# Side-chain replacements in a minibinder against a peroxiredoxin

The target is a thioredoxin-dependent peroxiredoxin from Flavobacteriales, or possibly one domain of it. The site spans several helices and neighbouring loops, where nonpolar side chains lie among glutamines and other polar groups.

Target sequence: MDILAKSIAQFNEVLASQIPAETLQAFQKSAQDLEEKQTGSKSLKIGERFPDFQLSNFDGQMHSLKDLLKNKLVIAFLRGSWCPYCNMEIQALQNELHQFKAKDVNLIVITPQPSNINSEWQQQQNAEFEILSDKGNLLAKKLGIDIELQEFVIPHYKAMGIDLLQINQTQQYSLPIPAVYVLDSHATITYKFMNPDYMKRVNIEELLNQL

The binder has 75 residues and meets the site with two helices and their adjoining loops.

Starting binder sequence: RIKIRPFILRFPDHDVSPSVLQALLNQLYFFPRPGGDEKDTEKYFNFFVRFLMDLFIKNGGSPDDFEEFLKELRQ

Predicted starting complex, target first:
Amino acid sequence: MDILAKSIAQFNEVLASQIPAETLQAFQKSAQDLEEKQTGSKSLKIGERFPDFQLSNFDGQMHSLKDLLKNKLVIAFLRGSWCPYCNMEIQALQNELHQFKAKDVNLIVITPQPSNINSEWQQQQNAEFEILSDKGNLLAKKLGIDIELQEFVIPHYKAMGIDLLQINQTQQYSLPIPAVYVLDSHATITYKFMNPDYMKRVNIEELLNQL
Amino acid sequence: RIKIRPFILRFPDHDVSPSVLQALLNQLYFFPRPGGDEKDTEKYFNFFVRFLMDLFIKNGGSPDDFEEFLKELRQ
């Protein structure tokens, strides 16, 4: 089993033992509903060109797709610093960052969080890659990897201290589906992982074989 | 703001991987300021604090050391 998948399985055991059963069931139902609807199945595909973008970090520095491309570019869409699965994924990516650098492959993370929150998260994780702010989840929507949280799960997020409207400074409960894209030097998608079940994440060894 | 990695080093030996422990500590660190219902925040905080304290004590930590750790985390 992949190291990230092993960490997630252990975390899920902890979660099941510690939170109210009704909250756990709501989280599971939320993910199951999105899977059953095949959410994101019409999103941007392998062989298509990734859309241009300009996104900022905390210092107001703009990062464009063109400037981020090297031999290849890896883009991970994550939900935010509040998400334990995203935290485990960032750590797994950081642990393997030397392999990206060895092949002249750039890595970035994109979240809908404000850039100051992303910067604090980058510092907390000792991440040596940029975490950029997709305000309003607009790039994720353009790619077709967005969701709106179901009304039934929102109270459970709030009960756990997760107020997405406040965190993302928005009027919508919009989040990206966790996804990983690999782009060649022409911004063509050569590899894609995307799963509407936010508890499932990219296989790190599989990703490294795509660099 | 206090980095979570130094807190991980203060936990005794445990069965939970460093990655999972860091994810749990991030739940406490990044949820400090709900704009709304204080009761909901308190309930959430208590769930994860209770688990982390039980884990710390189970692995040989003292309750006094955990309370000091928690005060530092909340700074």

Every structure and effect described here rests on a computed prediction of the interface, not on measurement. Each round starts from the best design so far and is compared with it.

## Round 1: D40Y

Problem: Binder D40, in helix 2, rests against target A159. What happens when it becomes tyrosine?

Solution: The variant scores below the starting design, and D40 stays. It cannot be placed reliably on the target, so contacts do not explain the result.

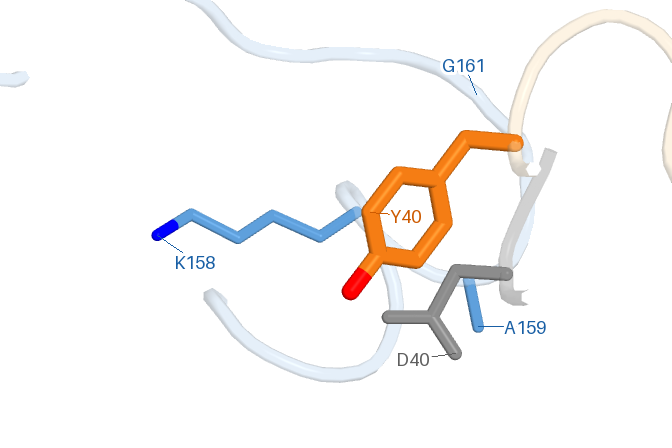
D40Y near target K158, A159 and G161, with the old side chain gray, the new one orange and target residues blue. The close-ups each come from a single predicted structure, whose polar contacts are dashed; the description keeps to bonds found in a majority of the models.

## Round 2: R5E

Problem: Binder R5, in a loop, only grazes target N126. How does reversing its charge with glutamate play out?

Solution: The replacement is predicted to be severely damaging and is dropped. No dependable arrangement of the complex emerges. The charge may matter to the binder's own fold, since the faint original contact explains little.

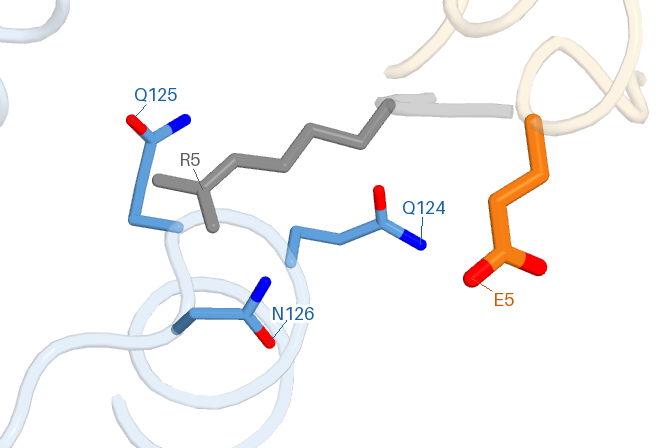
R5E laid onto the earlier design's pose, with target Q124, Q125 and N126.

## Round 3: S19I

Problem: Binder S19, in helix 1, forms a hydrogen bond with target Q91. What comes of trading it for nonpolar isoleucine?

Solution: S19I outperforms the starting design in silico and is carried forward. Binder I19 nestles against target S7, M88, Q91 and A92. Binder S17 also gains packing against target S7, while binder V20 loses target Q10. Covering this partly nonpolar patch probably outweighs the lost hydrogen bond.

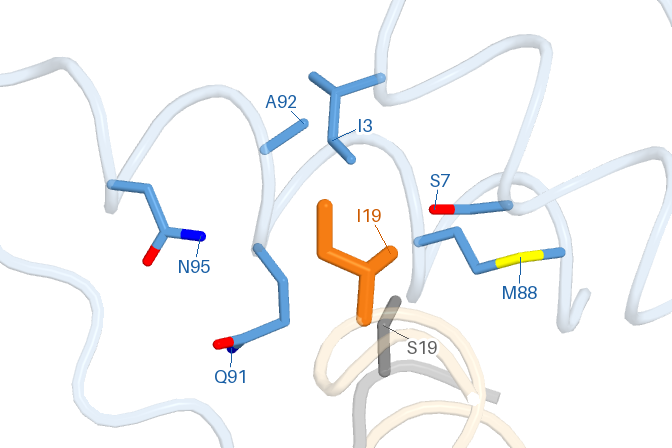
S19I among target I3, S7, M88, Q91, A92 and N95.

## Round 4: D15E and V20I

Problem: Binder loop residue D15 has a backbone hydrogen bond with target Q10, and binder V20, in helix 1, contacts target S7 and F11. What if each grows by one carbon?

Solution: The pair scores below the best design so far and is discarded. Binder E15 hardly reaches target Q10, and binder I20 touches target S7 and Q10 but not F11. Either loss could be responsible, despite a new hydrogen bond from binder D54 to target Q18.

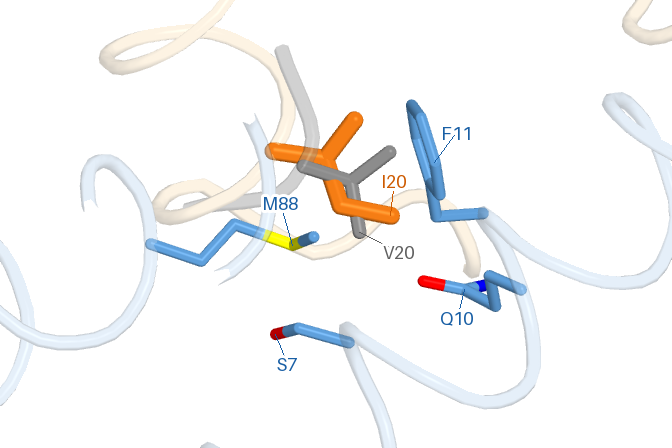
V20I beside target S7, Q10, F11 and M88.

## Round 5: V16I and A23R

Problem: Binder loop residue V16 brushes target Q10, while binder A23, in helix 1, lies against target N87 and M88. How do isoleucine and arginine fare in their places?

Solution: They underperform badly in silico and are not kept. The variant's placement is uncertain. A long, charged arginine may not fit where alanine sits so close to the target, though its effect cannot be separated from that of V16I.

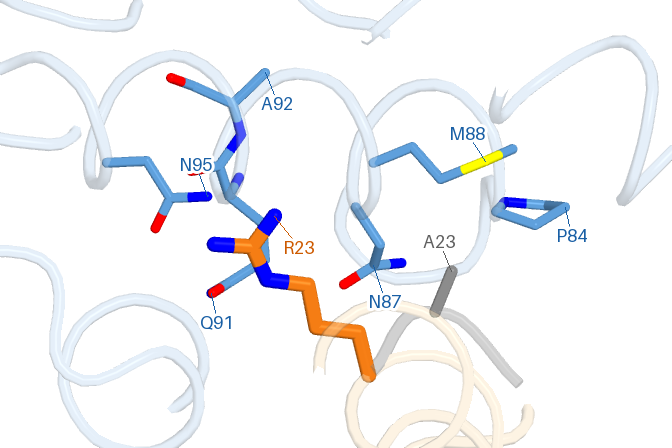
A23R laid onto the earlier design's pose, near target P84, N87, M88 and Q91.

## Round 6: R33Q

Problem: Binder R33, in a loop, leans on target W82. What does neutral glutamine do here?

Solution: The replacement is predicted to be tolerated, with no clear gain, so R33 remains. Binder Q33 still lies against target W82, suggesting that this contact does not need a positive charge.

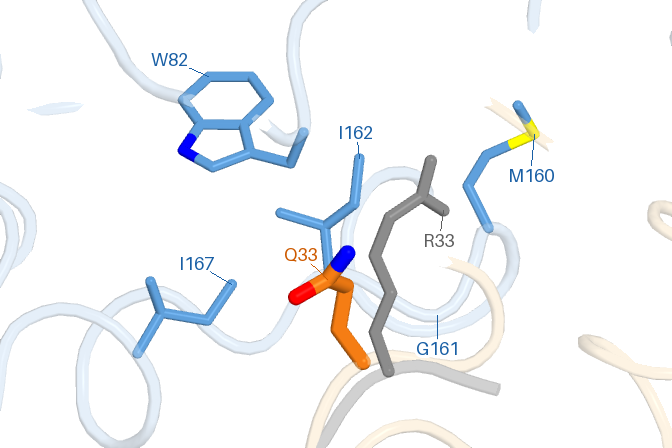
R33Q with target W82, M160, G161, I162 and I167.

## Round 7: I19V and Q27N

Problem: In helix 1, binder I19 contacts target S7, M88, Q91 and A92, while binder Q27 touches target P84 and hydrogen bonds to the backbone of target W82. What follows when each loses a carbon?

Solution: The variant scores far below the best design so far and is set aside. It has no reliable modelled position. The smaller side chains may fall short of their partners, but neither is tested alone.

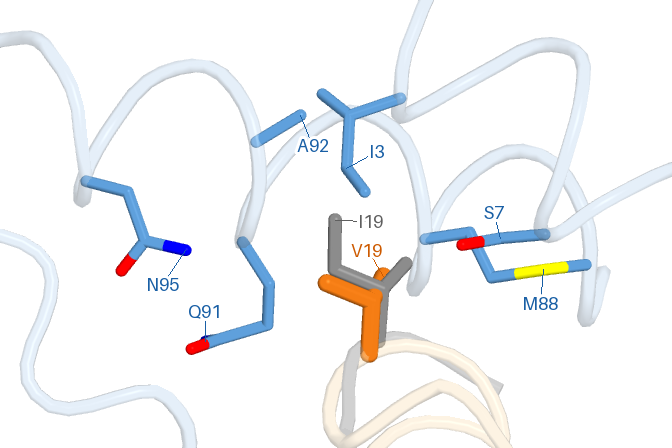
I19V with target S7, M88, Q91 and A92.

## Round 8: V20H and Y44F

Problem: Binder V20 touches target S7 and F11, and binder Y44, in helix 2, touches target A159 and M160. What is the effect of histidine at 20 with phenylalanine at 44?

Solution: The combination is predicted to be highly damaging and is dropped. Its contacts cannot be read with confidence. A polar ring may suit the surface by target F11 poorly, or the tyrosine hydroxyl may be missed.

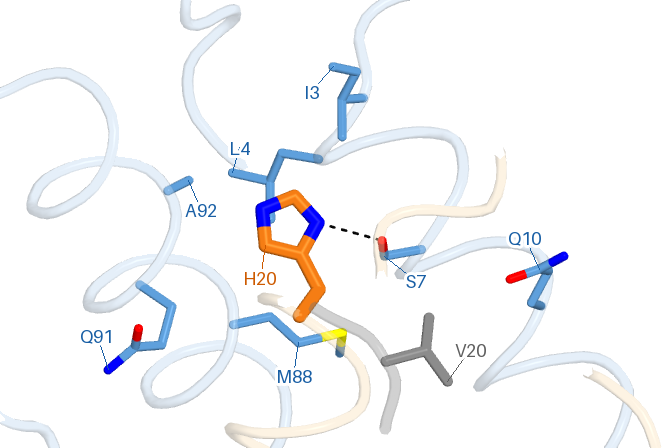
V20H near target S7, Q10, M88 and Q91.

## Round 9: I19D and Q27I

Problem: Binder I19 covers the patch around target M88, and binder Q27 meets target W82 and P84. What if the first turns acidic and the second nonpolar?

Solution: The variant scores about level with the best design so far and is not adopted. Binder D19 only skims its patch, while binder I27 presses against target F11 and P84. Binder I2 and I4 gain backbone hydrogen bonds with target Q124. These gains may offset the lost packing at 19, so neither replacement is necessarily neutral alone.

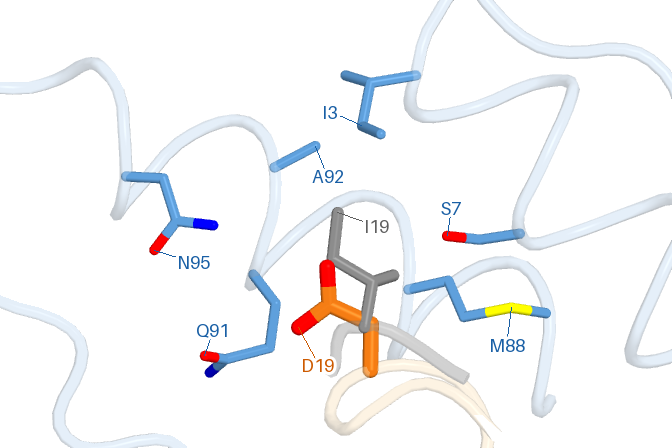
I19D with target S7, M88, Q91 and N95.

## Round 10: F30E

Problem: Binder F30, in the loop after helix 1, sits among target S81, E120, W121 and Q124. How does glutamate compare?

Solution: F30E underperforms in silico, and F30 stays. Binder E30 holds no consistent contact with the target, and binder V20 loses target F11. A carboxylate probably substitutes poorly for nonpolar bulk, especially near the negative charge of target E120.

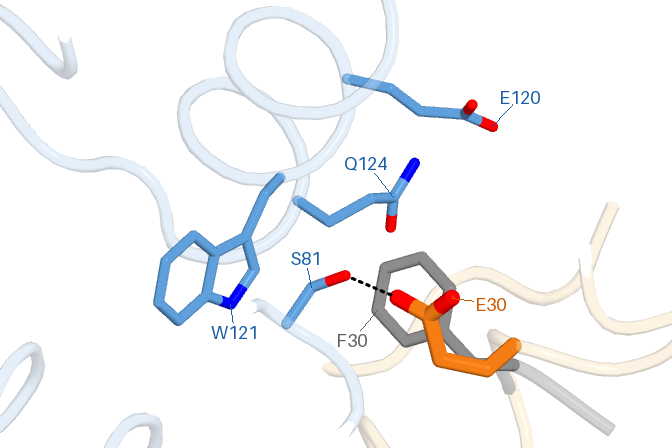
F30E among target S81, E120, W121 and Q124.

## Round 11: V20L

Problem: Binder V20 lies against target S7 and F11. What does leucine make of this position?

Solution: V20L is predicted to be advantageous and joins S19I. The binder shifts, and its L20 contacts target S7, Q10, F11 and M88. Binder D15 gains a salt bridge with target K6, and binder I19 exchanges target Q91 for I3, although binder N26 loses its hydrogen bond to target N87.

Leucine branches farther from the backbone than valine or isoleucine, which may suit the helix and let it span target F11 and M88. Isoleucine, paired with D15E in round 4, packs against neither.

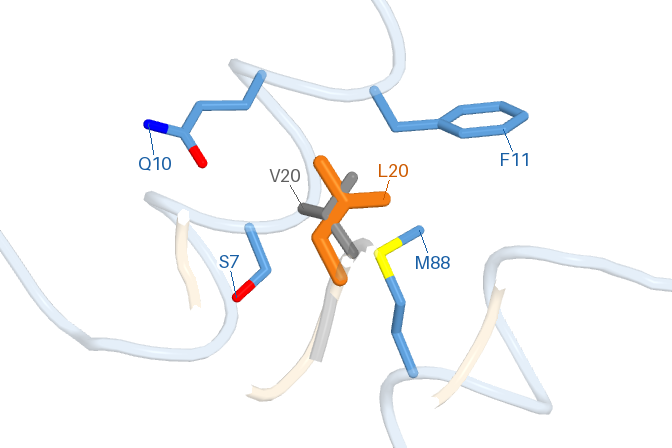
V20L beside target S7, Q10, F11 and M88.

## Round 12: F47Q

Problem: Binder F47, in helix 2, now contacts the target's L15, Q18, I19 and M160. What happens with glutamine in place of the ring?

Solution: F47Q scores far below the best design so far and is discarded. Binder Q47 merely grazes target Q18, and the binder moves, losing the salt bridge to target K6. A polar amide seems a poor partner for this largely hydrophobic cluster.

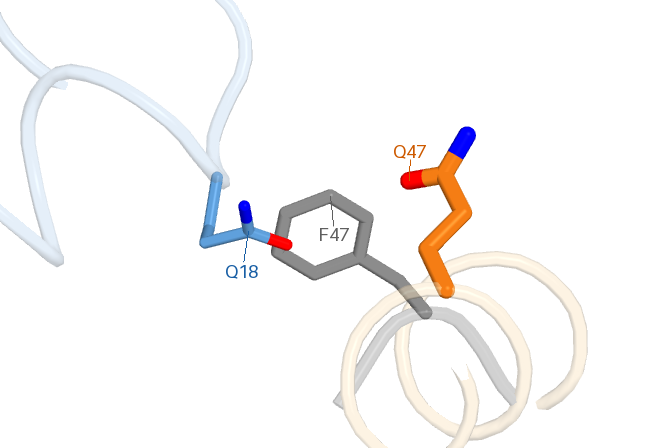
F47Q and target Q18, with the old binder laid onto the new pose.

## Round 13: F47A

Problem: Binder F47 again starts against the target's L15, Q18, I19 and M160. How does small, nonpolar alanine fare?

Solution: It underperforms by a wide margin in silico, so F47 is retained. Binder A47 scarcely reaches target Q18, the binder shifts, and its L20 loses target S7 and M88. Together with F47Q, this suggests that the position needs size as well as nonpolar character.

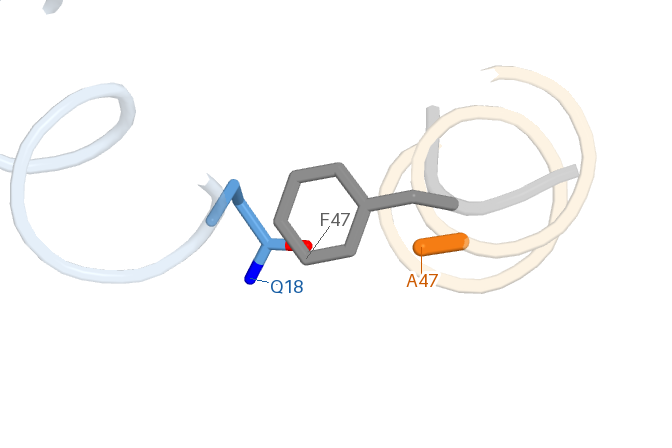
F47A and target Q18, with the old binder laid onto the new pose.

## Round 14: S17E

Problem: Binder loop residue S17 touches and hydrogen bonds to target S7, and has a backbone hydrogen bond with target Q10. What does glutamate change?

Solution: The two designs score about the same, and S17 stays. Binder E17 keeps the backbone bond and lies along target K6 and S7, but the hydrogen bond to S7 and the salt bridge from binder D15 disappear. New packing, including binder R50 against target Q18, may balance these losses.

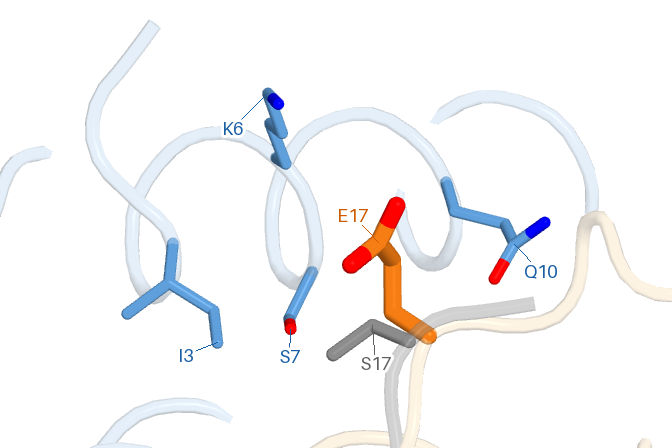
S17E near target I3, K6, S7 and Q10.

## Round 15: Y29L and F30L

Problem: Binder Y29, in helix 1, now has no lasting target contact, while binder F30 meets target Q124 through packing and a backbone hydrogen bond. What if both become leucine?

Solution: The pair scores above the best design so far, and both are carried forward. Binder L29 brushes target Q124, and binder L30 settles against target S81. Binder Q27 regains its hydrogen bond to the backbone of target W82 and packs against target N87, while binder P34 gains a hydrogen bond to target D163, backbone to backbone. Smaller side chains may let the loop seat more closely, though neither replacement can be credited alone.

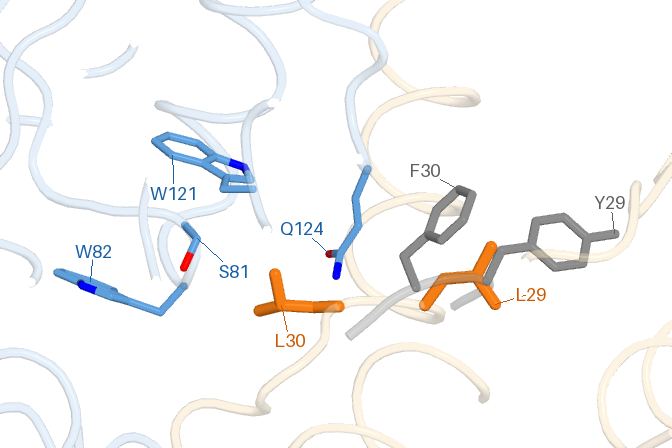
Y29L and F30L with target S81, W82, W121 and Q124.

## Round 16: N26M and L30F

Problem: Binder N26, in helix 1, touches and hydrogen bonds to target Q125, and binder L30 contacts target S81. What results from methionine at 26 with phenylalanine back at 30?

Solution: The combination is predicted to be damaging and is not kept. Binder M26 touches target Q125 without the hydrogen bond, and binder F30 lies against target Q124. Binder P34 loses target W82 and D163 while gaining I117. The missing bond or the rearranged loop could be the cause.

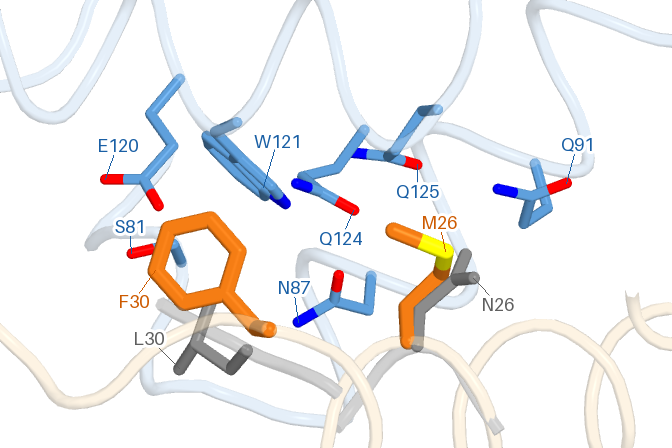
N26M and L30F near target S81, W121, Q124 and Q125.

## Round 17: N26M

Problem: Binder N26 still packs and hydrogen bonds with target Q125. What does methionine do on its own?

Solution: N26M scores below the best design so far, so N26 remains. Binder M26 contacts target Q124 and Q125, but the hydrogen bond is gone, as are the salt bridge to target K6 and the backbone bond from binder F31 to target Q124. This glutamine-rich surface appears to prefer a polar partner, and N26M could suffice to explain round 16.

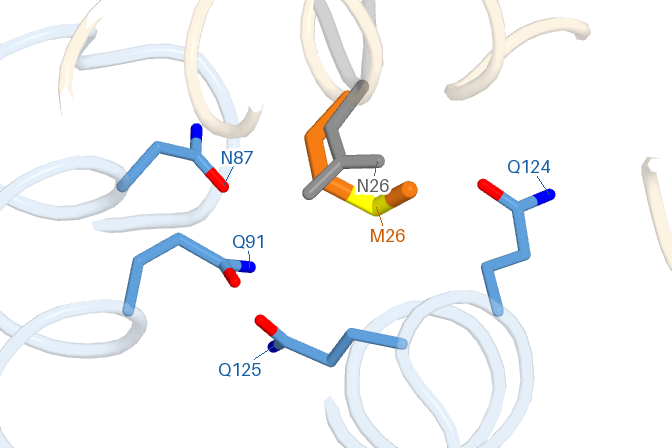
N26M with target N87, Q91, Q124 and Q125.

## Round 18: Y44H

Problem: Binder Y44 now hydrogen bonds to the backbone of target W82 and rests against target I162. How does histidine compare?

Solution: Y44H underperforms in silico and is dropped. Binder H44 makes only glancing contact with target W82 and M160, and binder P34 loses target W82 and D163. Histidine is probably too short to provide tyrosine's hydrogen bond and packing.

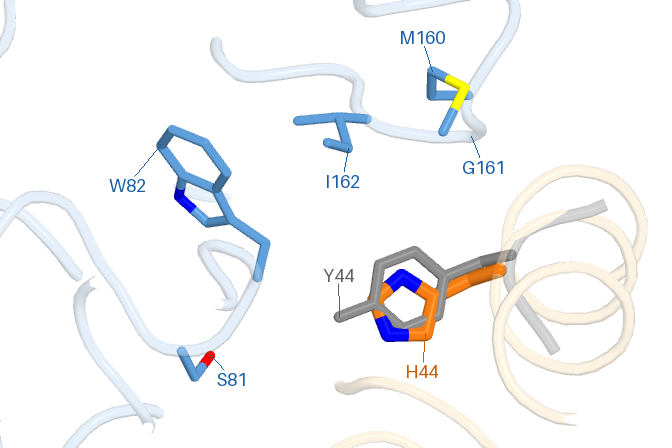
Y44H near target W82, M160, G161 and I162.

## The final design

The best design overall comes from round 15 and carries S19I, V20L, Y29L and F30L. It scores far above the starting design, and its interface is predicted with confidence.

Final binder sequence: RIKIRPFILRFPDHDVSPILLQALLNQLLLFPRPGGDEKDTEKYFNFFVRFLMDLFIKNGGSPDDFEEFLKELRQ

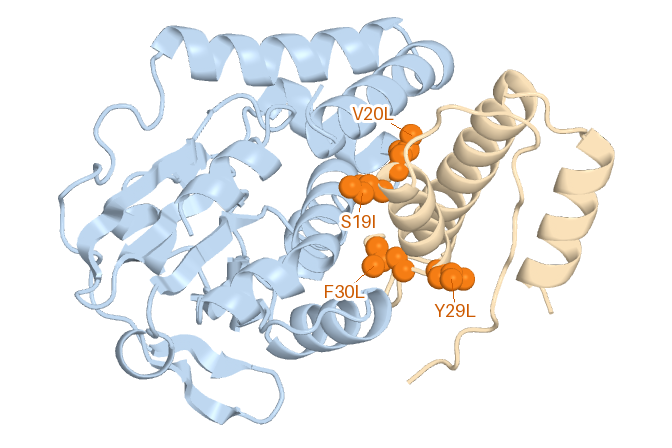
The whole final complex, with the target pale blue, the binder pale orange and side chains that differ from the start as orange spheres.

## What this target wants from a binder

The predictions favor substantial nonpolar side chains on both binder helices. Isoleucine at 19 and leucine at 20 cover the surface around target M88, with leucine also reaching target F11. Phenylalanine at 47 fits against the target's L15, I19 and M160.

Beside these, the predictions favor polar groups with the reach to form hydrogen bonds: binder N26 to target Q125, and binder Y44 to the backbone of target W82. Binder Q27 bonds to that backbone too, although isoleucine there is tolerated alongside I19D. Leucines at binder positions 29 and 30 are favored as a pair, with the following loop lying along target G161 to D163. Binder positions 17 and 33 accept the polar alternatives tried.

In the binder, the predictions argue against a small or polar residue at 47, glutamate at 5 or 30, methionine at 26, tyrosine at 40 and histidine at 44. Arginine at 23, histidine or isoleucine at 20, and trimming both 19 and 27 by a carbon also look unfavorable, but that evidence comes only from paired replacements.